Engineer: The target is acyl-homoserine-lactone synthase from Rhodobacterales: MHHHRGLARPSRAETVFPEILPGDTAPQREIRFRPSATVNAADQIPELEKNGSIKITTMSFLNMTQYGDLFVEFMRARREVFIDRLHWTLPQADGMEFDQYDTPQARWVAVHEYGQVLGGIRLMPTTARCAAYSYMLRDAQLDLLDSIPNDVLFFEAPVDPRIWEATRLFIAEGVDAKRRPIVQRLLLTAMQTTAAEHGATSVIGIVPAVFSRWLKRIGMNAAPVGPKFNIDGTWSQAALFGLKDRLQ

The starting binder is a nanobody: QVQLVESGGGSVQAGGSLRLSCAASGSISFIKAMAWFRQAPGKGREGVAVISDGKAYYDAVKGRFTISQDNAKNTLYLQMNSLKPEDTAMYYCAAAFFPLNDSTFRNTKKYAYWGQGTQVTVSS

Predicted structure:
């Protein structure tokens, strides 16, 4: 919720406790459990034969118990990156970084090997709702977040089941420099395939501003959709990713 | 970045016709909807017409205006017939990155990029 300046003048005593309006409560597609949400990296990037031990697993609240402690290790890797290295002010418990967008509507893509998380990304539908929150870019635009400016997008944040948000893209600490581009490529590929499997035709999210040249080199269909802004010395920008027509 | 450049405005007598053009350049592959808006002096910017997903939607112009596009030239058109003095306004081209429809296209906040506008003046 918002807050607001003059909302309450004639009705300033109307709420003592925040009212939680239902988010988009239209029936979502039934999520069917799949026997495996894990793929080998070599199946997605064939030139990775030497890295054939790398796995990509898409987790949800429906399937995470099948992967042992992978979800816990994923959230600990997030803490190592966003809190320990980047010094973001974020909540943590039991060594795990998490926030209000880690809900049953989220999907967590982990790139991992031999029980170690190498990187990750979080995806959620732009129709997501939990209490006063929706998704990160929209909530920033609504002044519900301090860390992201409210002019983050050139346009009103969309609410559309064909549009998903990507957040919390990270490469884990300890991944050596030669492997980092490989992990990034795997994560961006998995972002596209996971979103497309849920009916998305595009993904929106915040990327480092220097990332655009690399995305073009690897063939990603992406465009900036907001002004550049700074987060702790890193220039960032909202971007829109178009999914390939062949996936339709 | 997307750039939108309007042309084809000018002065015309009531009952006349004009065709506006809007050339789009830059990162245009992401554009899912393109629209015409207009703004008369002292008034807000109002939606005139939109093309989204191959479908056209119009404000209440009663069949006098036709929106069209030429994808090979990346150009949006507005054919305006039977012009009236109340059609006098600055006409703007706008582009959105998401599909729009009859209930959403008038919301200016849905559009990421705007042209500088072209003046249409219809005299009595």
């Amino acid at each position: 919720m918002h807050h607001h300046r003059g909302l309450a003048r004639p009705s300033r005593a109307e709420t003592v406790f925040p009212e939680i309006l239902p988010g988009d409560t239209a029936p979502q597609r039934e999520i069917r459990f799949r026997p495996s949400a894990t793929v080998n990296a070599a199946d997605q990037i064939p030139e990775l034969e030497k890295n054939g031990s790398i796995k990509i697993t898409t987790m949800s609240f429906l399937n995470m118990t099948q992967y042992g402690d992978l979800f816990v290790e994923f959230m600990r890797a997030r803490r190592e990156v966003f809190i320990d290295r980047l010094h973001w002010t974020l909540p943590q418990a039991d060594g795990m970084e998490f926030d209000q967008y880690d809900t049953p509507q989220a999907r967590w893509v982990a790139v991992h090997e031999y029980g170690q998380v190498l990187g990750g990304i979080r995806l959620m539908p732009t129709t997501a709702r939990c209490a006063a929150y929706s998704y990160m870019l929209r909530d920033a635009q609504l002044d519900l977040l301090d860390s992201i400016p409210n002019d983050v997008l050139f346009f009103e944040a969309p609410v559309d089941p064909r549009i998903w948000e990507a957040t919390r893209l990270f490469i884990a600490e300890g991944v050596d420099a030669k492997r980092r581009p490989i992990v990034q490529r795997l994560l961006l590929t998995a972002m596209q395939t996971t979103a497309a499997e849920h009916g998305a035709t595009s993904v929106i999210g915040i990327v480092p501003a220097v990332f655009s040249r690399w995305l073009k080199r690897i063939g990603m269909n992406a465009a900036p959709v907001g002004p550049k802004f700074n987060i702790d010395g890193t220039w960032s920008q909202a971007a829109l990713f178009g999914l390939k027509d062949r996936l339709q | 970045q997307v750039q939108l450049v309007e042309s084809g405005g000018g002065s015309v007598q009531a009952g006349g016709s004009l065709r506006l053009s809007c050339a789009a350049s830059g990162s245009i592959s992401f554009i899912k909807a393109m629209a015409w808006f207009r703004q008369a002096p002292g008034k807000g910017r109002e939606g005139v017409a939109v093309i989204s997903d191959g479908k056209a939607y119009y404000d209440a112009v009663k069949g006098r205006f036709t929106i069209s596009q030429d994808n090979a030239k990346n150009t949006l058109y507005l054919q305006m017939n039977s012009l009236k003095p109340e059609d006098t306004a600055m006409y703007y081209c706008a582009a959105a990155f998401f599909p729009l429809n009859d209930s959403t296209f008038r919301n200016t906040k849905k559009y990421a990029y705007w042209g500088q506008g072209t003046q249409v003046t219809v005299s009595s």

Where do they meet?

Analyst: On a largely hydrophobic patch of target strands, including Ile163, Asn221 to Pro224 and Leu240 to Gly242, with loops contributing Phe154, Phe155, Glu156, Pro158 and Val225. The nanobody reaches it through CDR1 and CDR3. Numbering is sequential along each chain, with no antibody scheme. All structures and binding outcomes here are computed and would need checking by experiment. Each mutant is compared with the parent, the best design so far.

Engineer: In the binder's CDR3, Tyr111 grazes target Phe154 and Phe155, while Tyr113 rests against Phe154. Would Y111Q/Y113T outcompete the parent?

Analyst: No, it is predicted to lose heavily, with no reliable bound position. Smaller polar side chains probably make poor replacements for rings beside this aromatic loop.

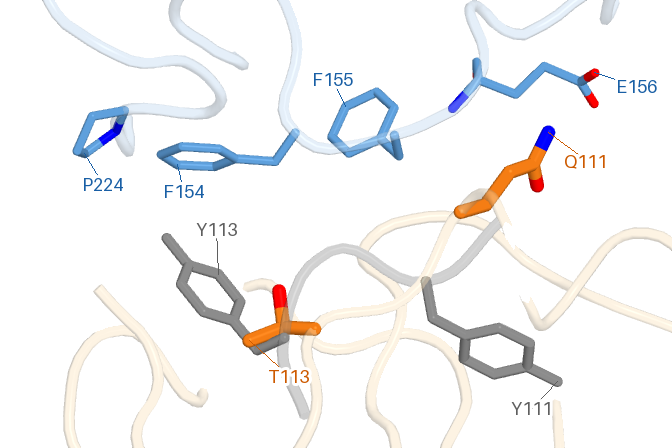
Y111Q/Y113T overlaid on the parent's pose near target Phe154 and Phe155, with old side chains gray, new ones orange and target residues blue. Only one of the repeated predictions is pictured each time, with dashes for its possible hydrogen bonds; some don't hold up in repeat predictions, and the text doesn't count them.

Engineer: In CDR1, Ser29 brushes target Asn221, and Phe30 covers Asn221 to Ala223, Leu240 and Phe241. In CDR3, Phe97 meets target Val225 and Leu240, and Pro99 skims Arg162. Does S29R/F30I/F97A/P99R leave binding unchanged?

Analyst: No, predicted binding falls sharply, and no convincing complex forms. Losing both rings likely strips away hydrophobic packing, though the arginines may also contribute.

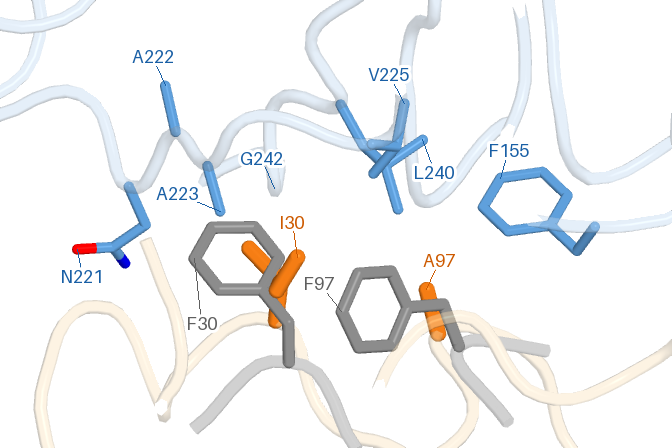
F30I and F97A near target Ala222, Val225 and Leu240.

Engineer: CDR3's Phe98 nestles among target Phe155, Pro158, Ile163 and Leu240. Binder Lys109 makes a backbone-to-backbone hydrogen bond with target Glu156, which also forms a salt bridge with binder Lys110. Would F98N/P99R/K109L/K110R disrupt binding?

Analyst: Yes, severely in the prediction, leaving the placement uncertain. I suspect polar asparagine in that greasy pocket, since leucine keeps the backbone groups at 109 and arginine keeps the charge at 110.

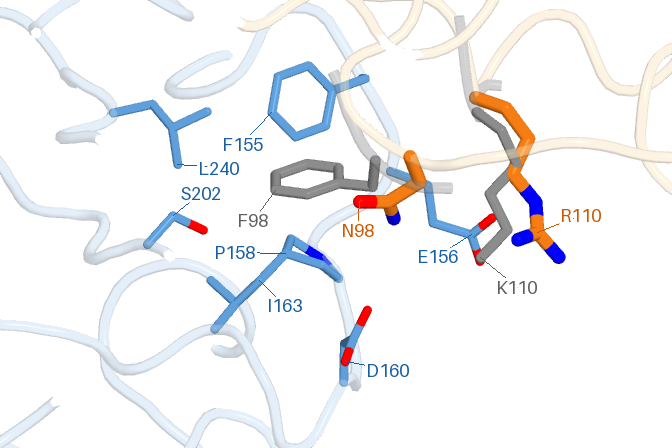
F98N and K110R near target Glu156, Pro158 and Ile163.

Engineer: F98S/P99A/K110R/Y111R changes that pocket ring, the bridging lysine and their lightly touching neighbors. If built, would it beat the parent?

Analyst: Probably not; it is expected to fall far short, with no dependable pose. Serine probably cannot fill the pocket, but these mutations aren't separated.

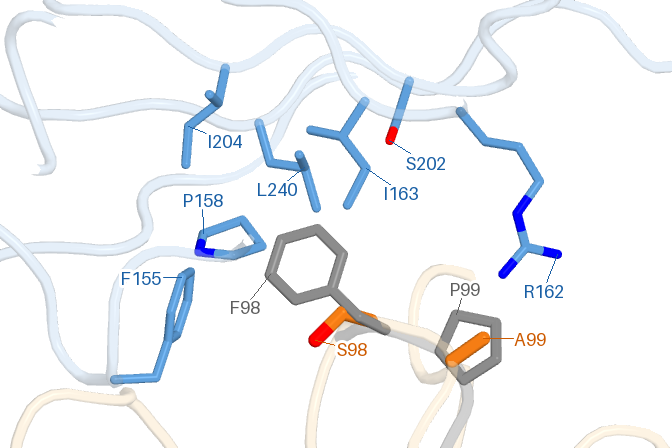
F98S and P99A on the parent's pose near target Pro158, Arg162 and Ile163.

Engineer: Binder Phe30 lies across the target strands, and Ala112 in CDR3 touches target Phe155. True or false: F30V/A112F would outperform the parent.

Analyst: False, it is predicted to underperform badly and finds no clear docking position. Valine may be too short to cover the strands, and a ring at 112 may crowd the loop.

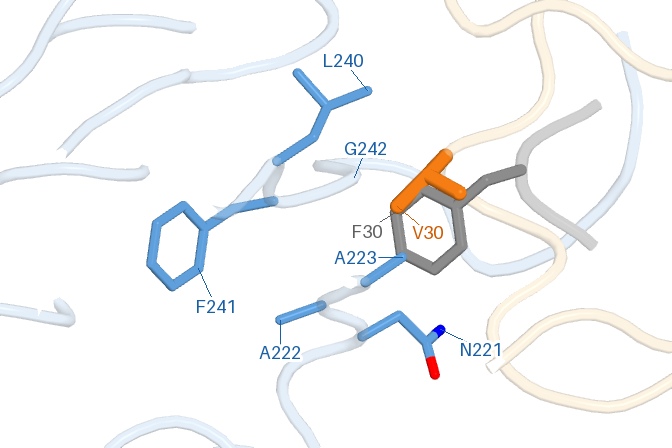
F30V near target Asn221, Ala223 and Leu240.

Engineer: F30M/A112Y replaces those same contacts with the strands and target Phe155. Which way does affinity shift?

Analyst: Downward, by prediction, though a complex still forms. Binder Met30 keeps most strand contacts, trading target Ala223 for Gly242. Binder Tyr112 lies against target Phe154 instead, and binder Ser29 gains a hydrogen bond to target Asn221. Long, flexible methionine may be a partial substitute for the ring, but either mutation could account for the drop.

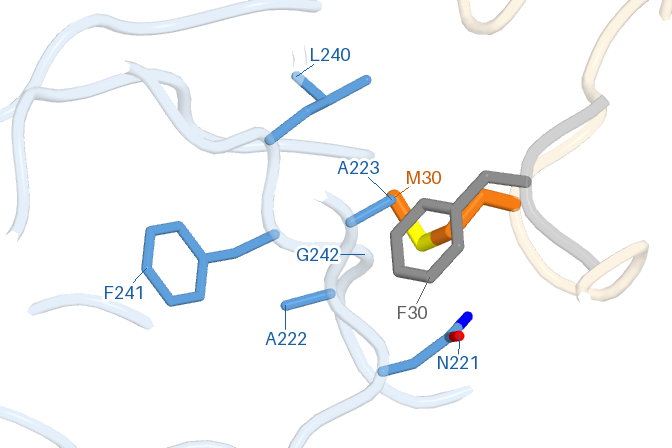
F30M near target Asn221, Leu240 and Gly242.

Engineer: S29L/F30N/Y111S/Y113K alters the CDR1 pair by target Asn221 and the tyrosines by target Phe154. Would it outcompete the parent?

Analyst: No, the expected loss is large, and its contacts cannot be trusted. Replacing aromatics with polar or charged groups probably weakens both regions together.

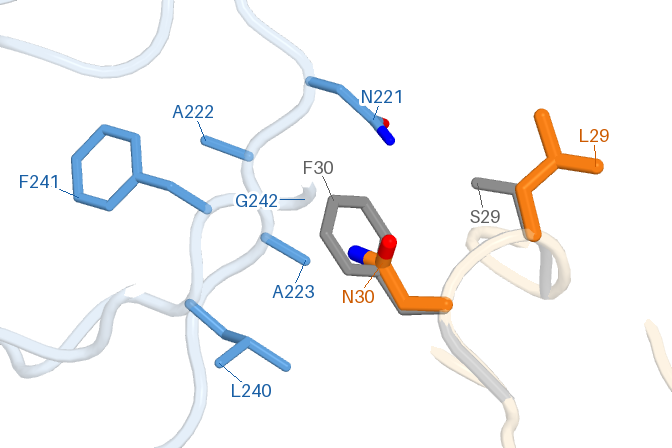
S29L and F30N on the parent's pose near target Asn221 and Phe241.

Engineer: Binder Phe30 and Phe97 both touch target Leu240, with Phe97 also reaching Val225. Does F30L/F97I leave binding unchanged?

Analyst: Yes, predicted binding is about the same, so the parent stays. Binder Leu30 keeps the strand contacts except target Phe241, and Ile97 trades target Val225 for Phe155. Binder Ser29 and Tyr113 gain hydrogen bonds to target Asn221 and the Pro224 backbone, respectively. Meanwhile binder Phe98 loses target Leu240, and binder Asn107 loses its hydrogen bond to Glu156. Sizeable aliphatic groups apparently can serve here, with gains perhaps offsetting losses.

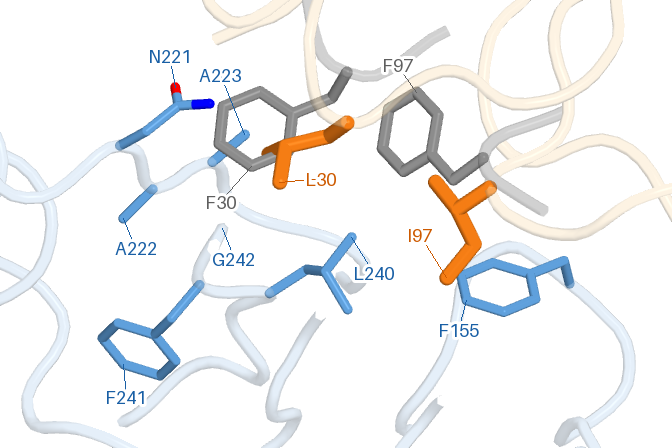
F30L/F97I near target Phe155, Ala223 and Leu240.

Engineer: F30T/F97V/F98D/K110D replaces the rings around target Leu240 and the lysine paired with target Glu156. Would it disrupt binding?

Analyst: Yes, modelled binding collapses, with no credible arrangement. Burying binder Asp98 among hydrophobic residues would likely be costly, and Asp110 could repel the target's glutamate.

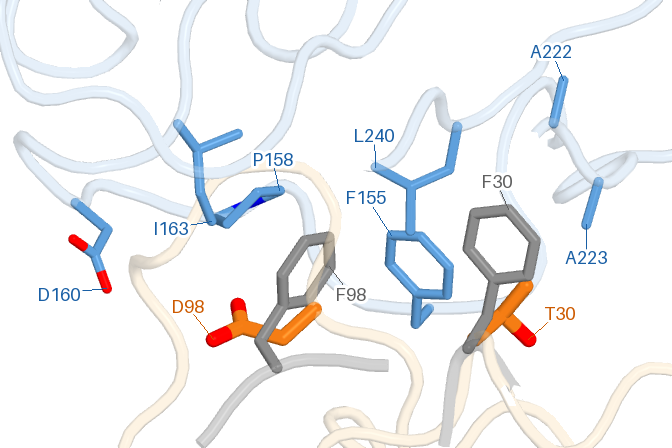
F30T and F98D on the parent's pose near target Pro158, Ile163 and Leu240.

Engineer: F30R/F98L/K110Y/A112Y changes the strand contact, the pocket ring, the salt bridge and the alanine against target Phe155. Assuming it were built, would it beat the parent?

Analyst: Probably not; it is predicted to trail far behind, without a settled pose. Arginine likely suits the mostly nonpolar strands poorly, and tyrosine cannot replace lysine's charge.

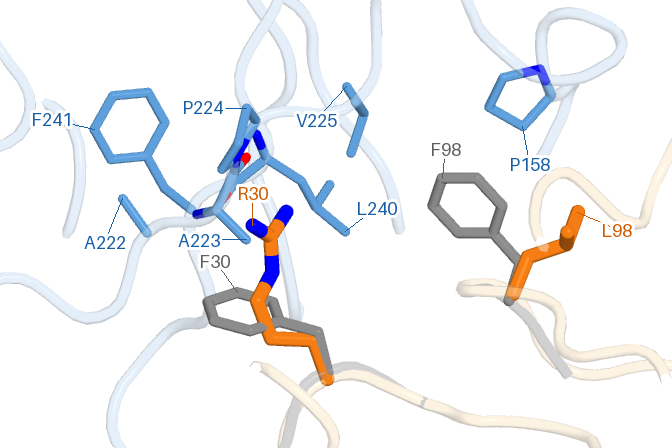
F30R and F98L on the parent's pose near target Pro158, Ala223 and Leu240.

Engineer: Binder Phe97 leans on target Val225 and Leu240, while Tyr111 only skirts the target's aromatic loop. True or false: F97A/Y111N would outperform the parent.

Analyst: False, computed binding is far weaker, and the nanobody has no clear footing. Alanine probably lacks the bulk that isoleucine supplies, although losing the tyrosine could matter as much.

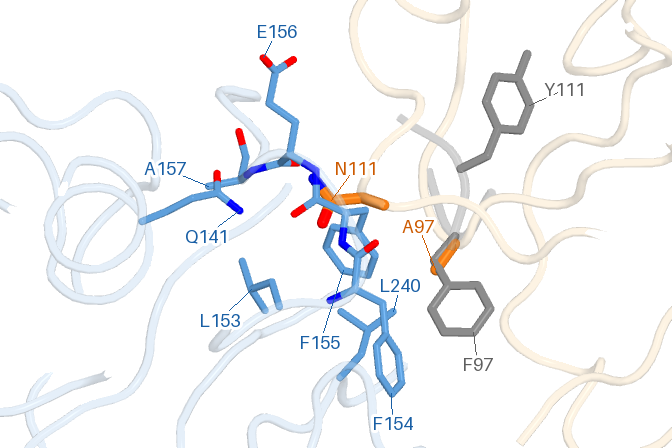
F97A/Y111N on the parent's pose near target Phe154, Phe155 and Leu240.

Engineer: Binder Pro99 has only a glancing contact with target Arg162, as Tyr111 does with target Phe154 and Phe155. Predict how P99G/Y111D shifts affinity.

Analyst: Steeply downward is the prediction, with no reliable complex. Such light contacts don't explain that. Proline's stiffness and tyrosine's bulk may support CDR3's shape, or aspartate may be unwelcome near target Glu156.

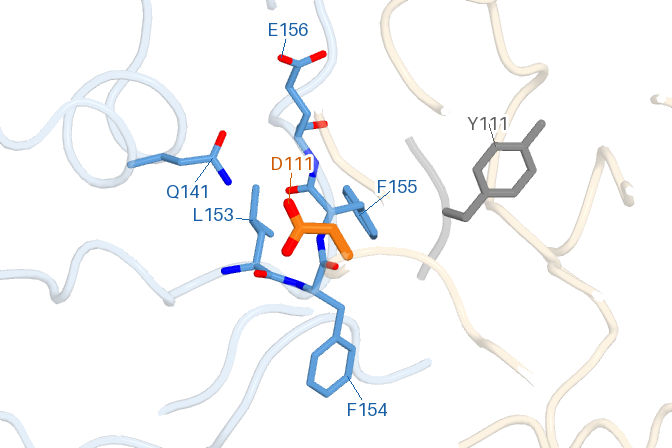
Y111D on the parent's pose near target Phe154, Phe155 and Glu156.

Engineer: Binder Ser29 brushes target Asn221, and Lys109 bonds to the backbone of target Glu156. Lys32 in CDR1 and Asn101 in CDR3 make no lasting contact. Would S29D/K32R/N101D/K109R outcompete the parent?

Analyst: Yes, it is predicted to, and it becomes the parent. Binder Arg109 keeps the backbone bond and also presses against Glu156, while the other new residues have no consistent target contact. Target Phe155 gains packing from binder Phe97 and loses it from Ala112. Arginine's broad, positive tip may suit the glutamate, but no single mutation can take the credit.

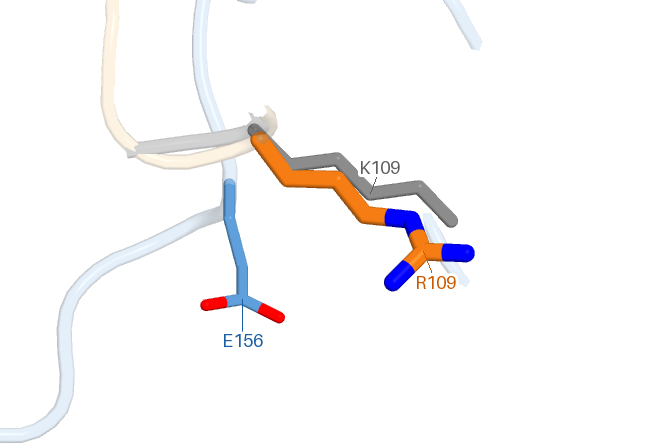
K109R beside target Glu156.

Engineer: Binder Arg109 and Lys110 now both hold target Glu156. Does R109K/K110R leave binding unchanged?

Analyst: No, predicted binding goes down. The backbone bond, packing and salt bridge all persist, so the contacts don't explain it. With charge conserved, side-chain shape may matter at either position.

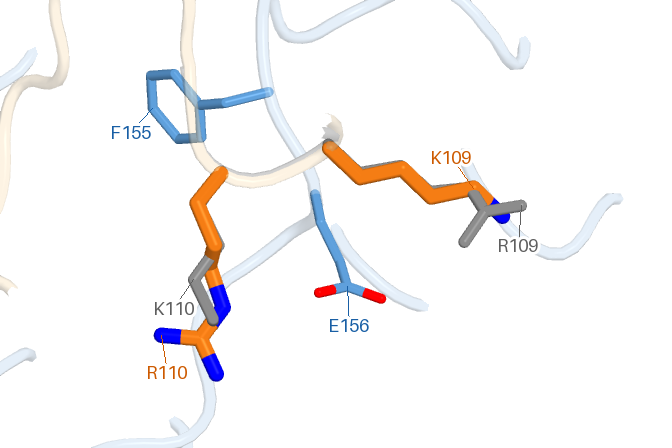
R109K/K110R near target Phe155 and Glu156.

Engineer: Binder Phe97 now touches target Phe155, Val225 and Leu240. CDR3's Asn107 and Arg109 hydrogen-bond to target Glu156, with Tyr111 beside the aromatic loop. Would F97I/N107A/R109Y/Y111S disrupt binding?

Analyst: Yes, the predicted damage is large, and no pose is convincing. Ile97 is tolerated alongside Leu30, so I suspect the loss of Glu156's partners or of binder Tyr111.

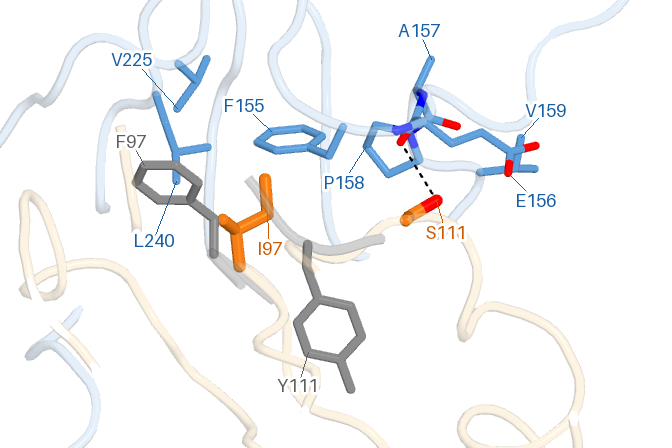
F97I and Y111S near target Phe155, Glu156 and Leu240.

Engineer: F98L/R109Y/Y111R/A112V replaces the pocket ring, the arginine on target Glu156 and residues grazing target Phe154 and Phe155. If built, would it beat the parent?

Analyst: Probably not; expected binding is much poorer, and its position is unresolved. Leucine may underfill the pocket, though losing binder Arg109 or Tyr111 could also be responsible.

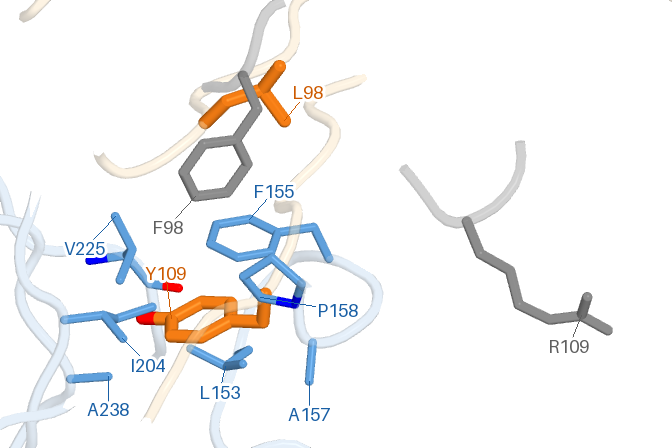
F98L and R109Y on the parent's pose near target Phe155 and Pro158.

Engineer: Neither Ile28 in CDR1 nor Ala56 in CDR2 keeps contact with the target. True or false: I28L/A56I would outperform the parent.

Analyst: True, it is predicted to bind better, and both mutations are kept. Neither new residue steadily touches the target, so direct contacts offer no explanation. They might help position the binder's loops.

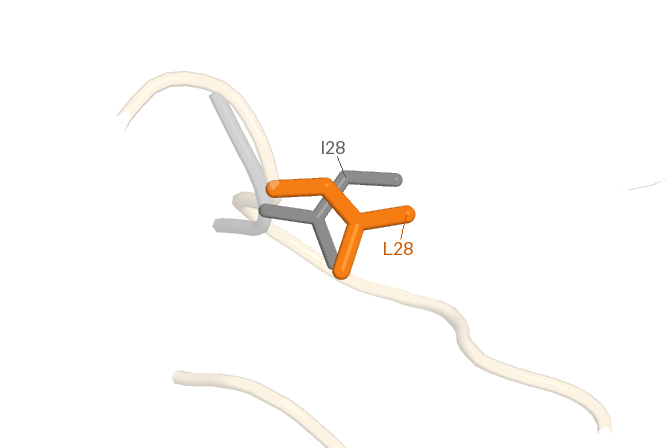
I28L in the binder's CDR1, with no target residue close enough to draw.

Engineer: Which design is best overall?

Analyst: The one carrying I28L/S29D/K32R/A56I/N101D/K109R: QVQLVESGGGSVQAGGSLRLSCAASGSLDFIRAMAWFRQAPGKGREGVAVISDGKIYYDAVKGRFTISQDNAKNTLYLQMNSLKPEDTAMYYCAAAFFPLDDSTFRNTRKYAYWGQGTQVTVSS

It is predicted to bind far better than the start, with moderate confidence in its interface. In this complex, binder Arg109 also forms a salt bridge with target Glu156, and binder Phe30 extends to target Gly242. Binder Ala112, Tyr113 and framework Gln1 lie against target Phe154.

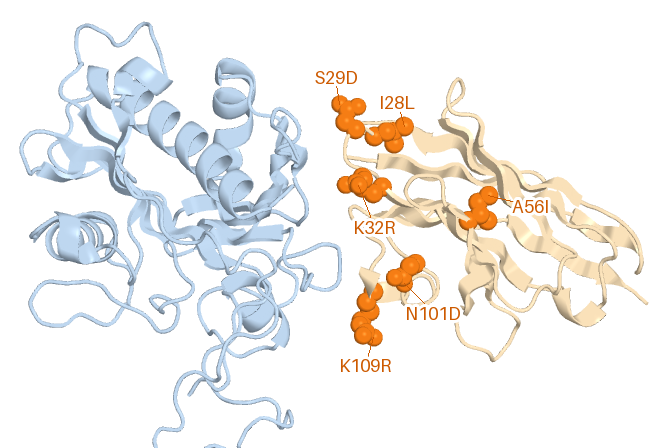
The final complex, with the target pale blue, the binder pale orange and side chains that differ from the start as orange spheres.

Engineer: So what does this target want from a binder?

Analyst: The predictions favor large hydrophobic side chains at binder positions 30, 97 and 98, gathered around target Leu240. Phenylalanine serves at each. Leucine at 30 with isoleucine at 97 is about as good, while every mutant replacing Phe98 fares far worse. Target Glu156 is best met by a hydrogen bond from binder Asn107 and positive charges from Arg109 and Lys110, in that order. Beside the target's aromatic loop, the favored binder has Tyr111, a small residue at 112 and Tyr113.

They argue against very small, polar or charged replacements in the hydrophobic cluster, and against removing the charge at 110. Every mutant lacking Tyr111 also does badly, despite its faint contact. Because the mutations come in groups, these preferences remain inferences. The predicted gains come from keeping the aromatic residues while varying positions around them, mostly ones with little or no target contact.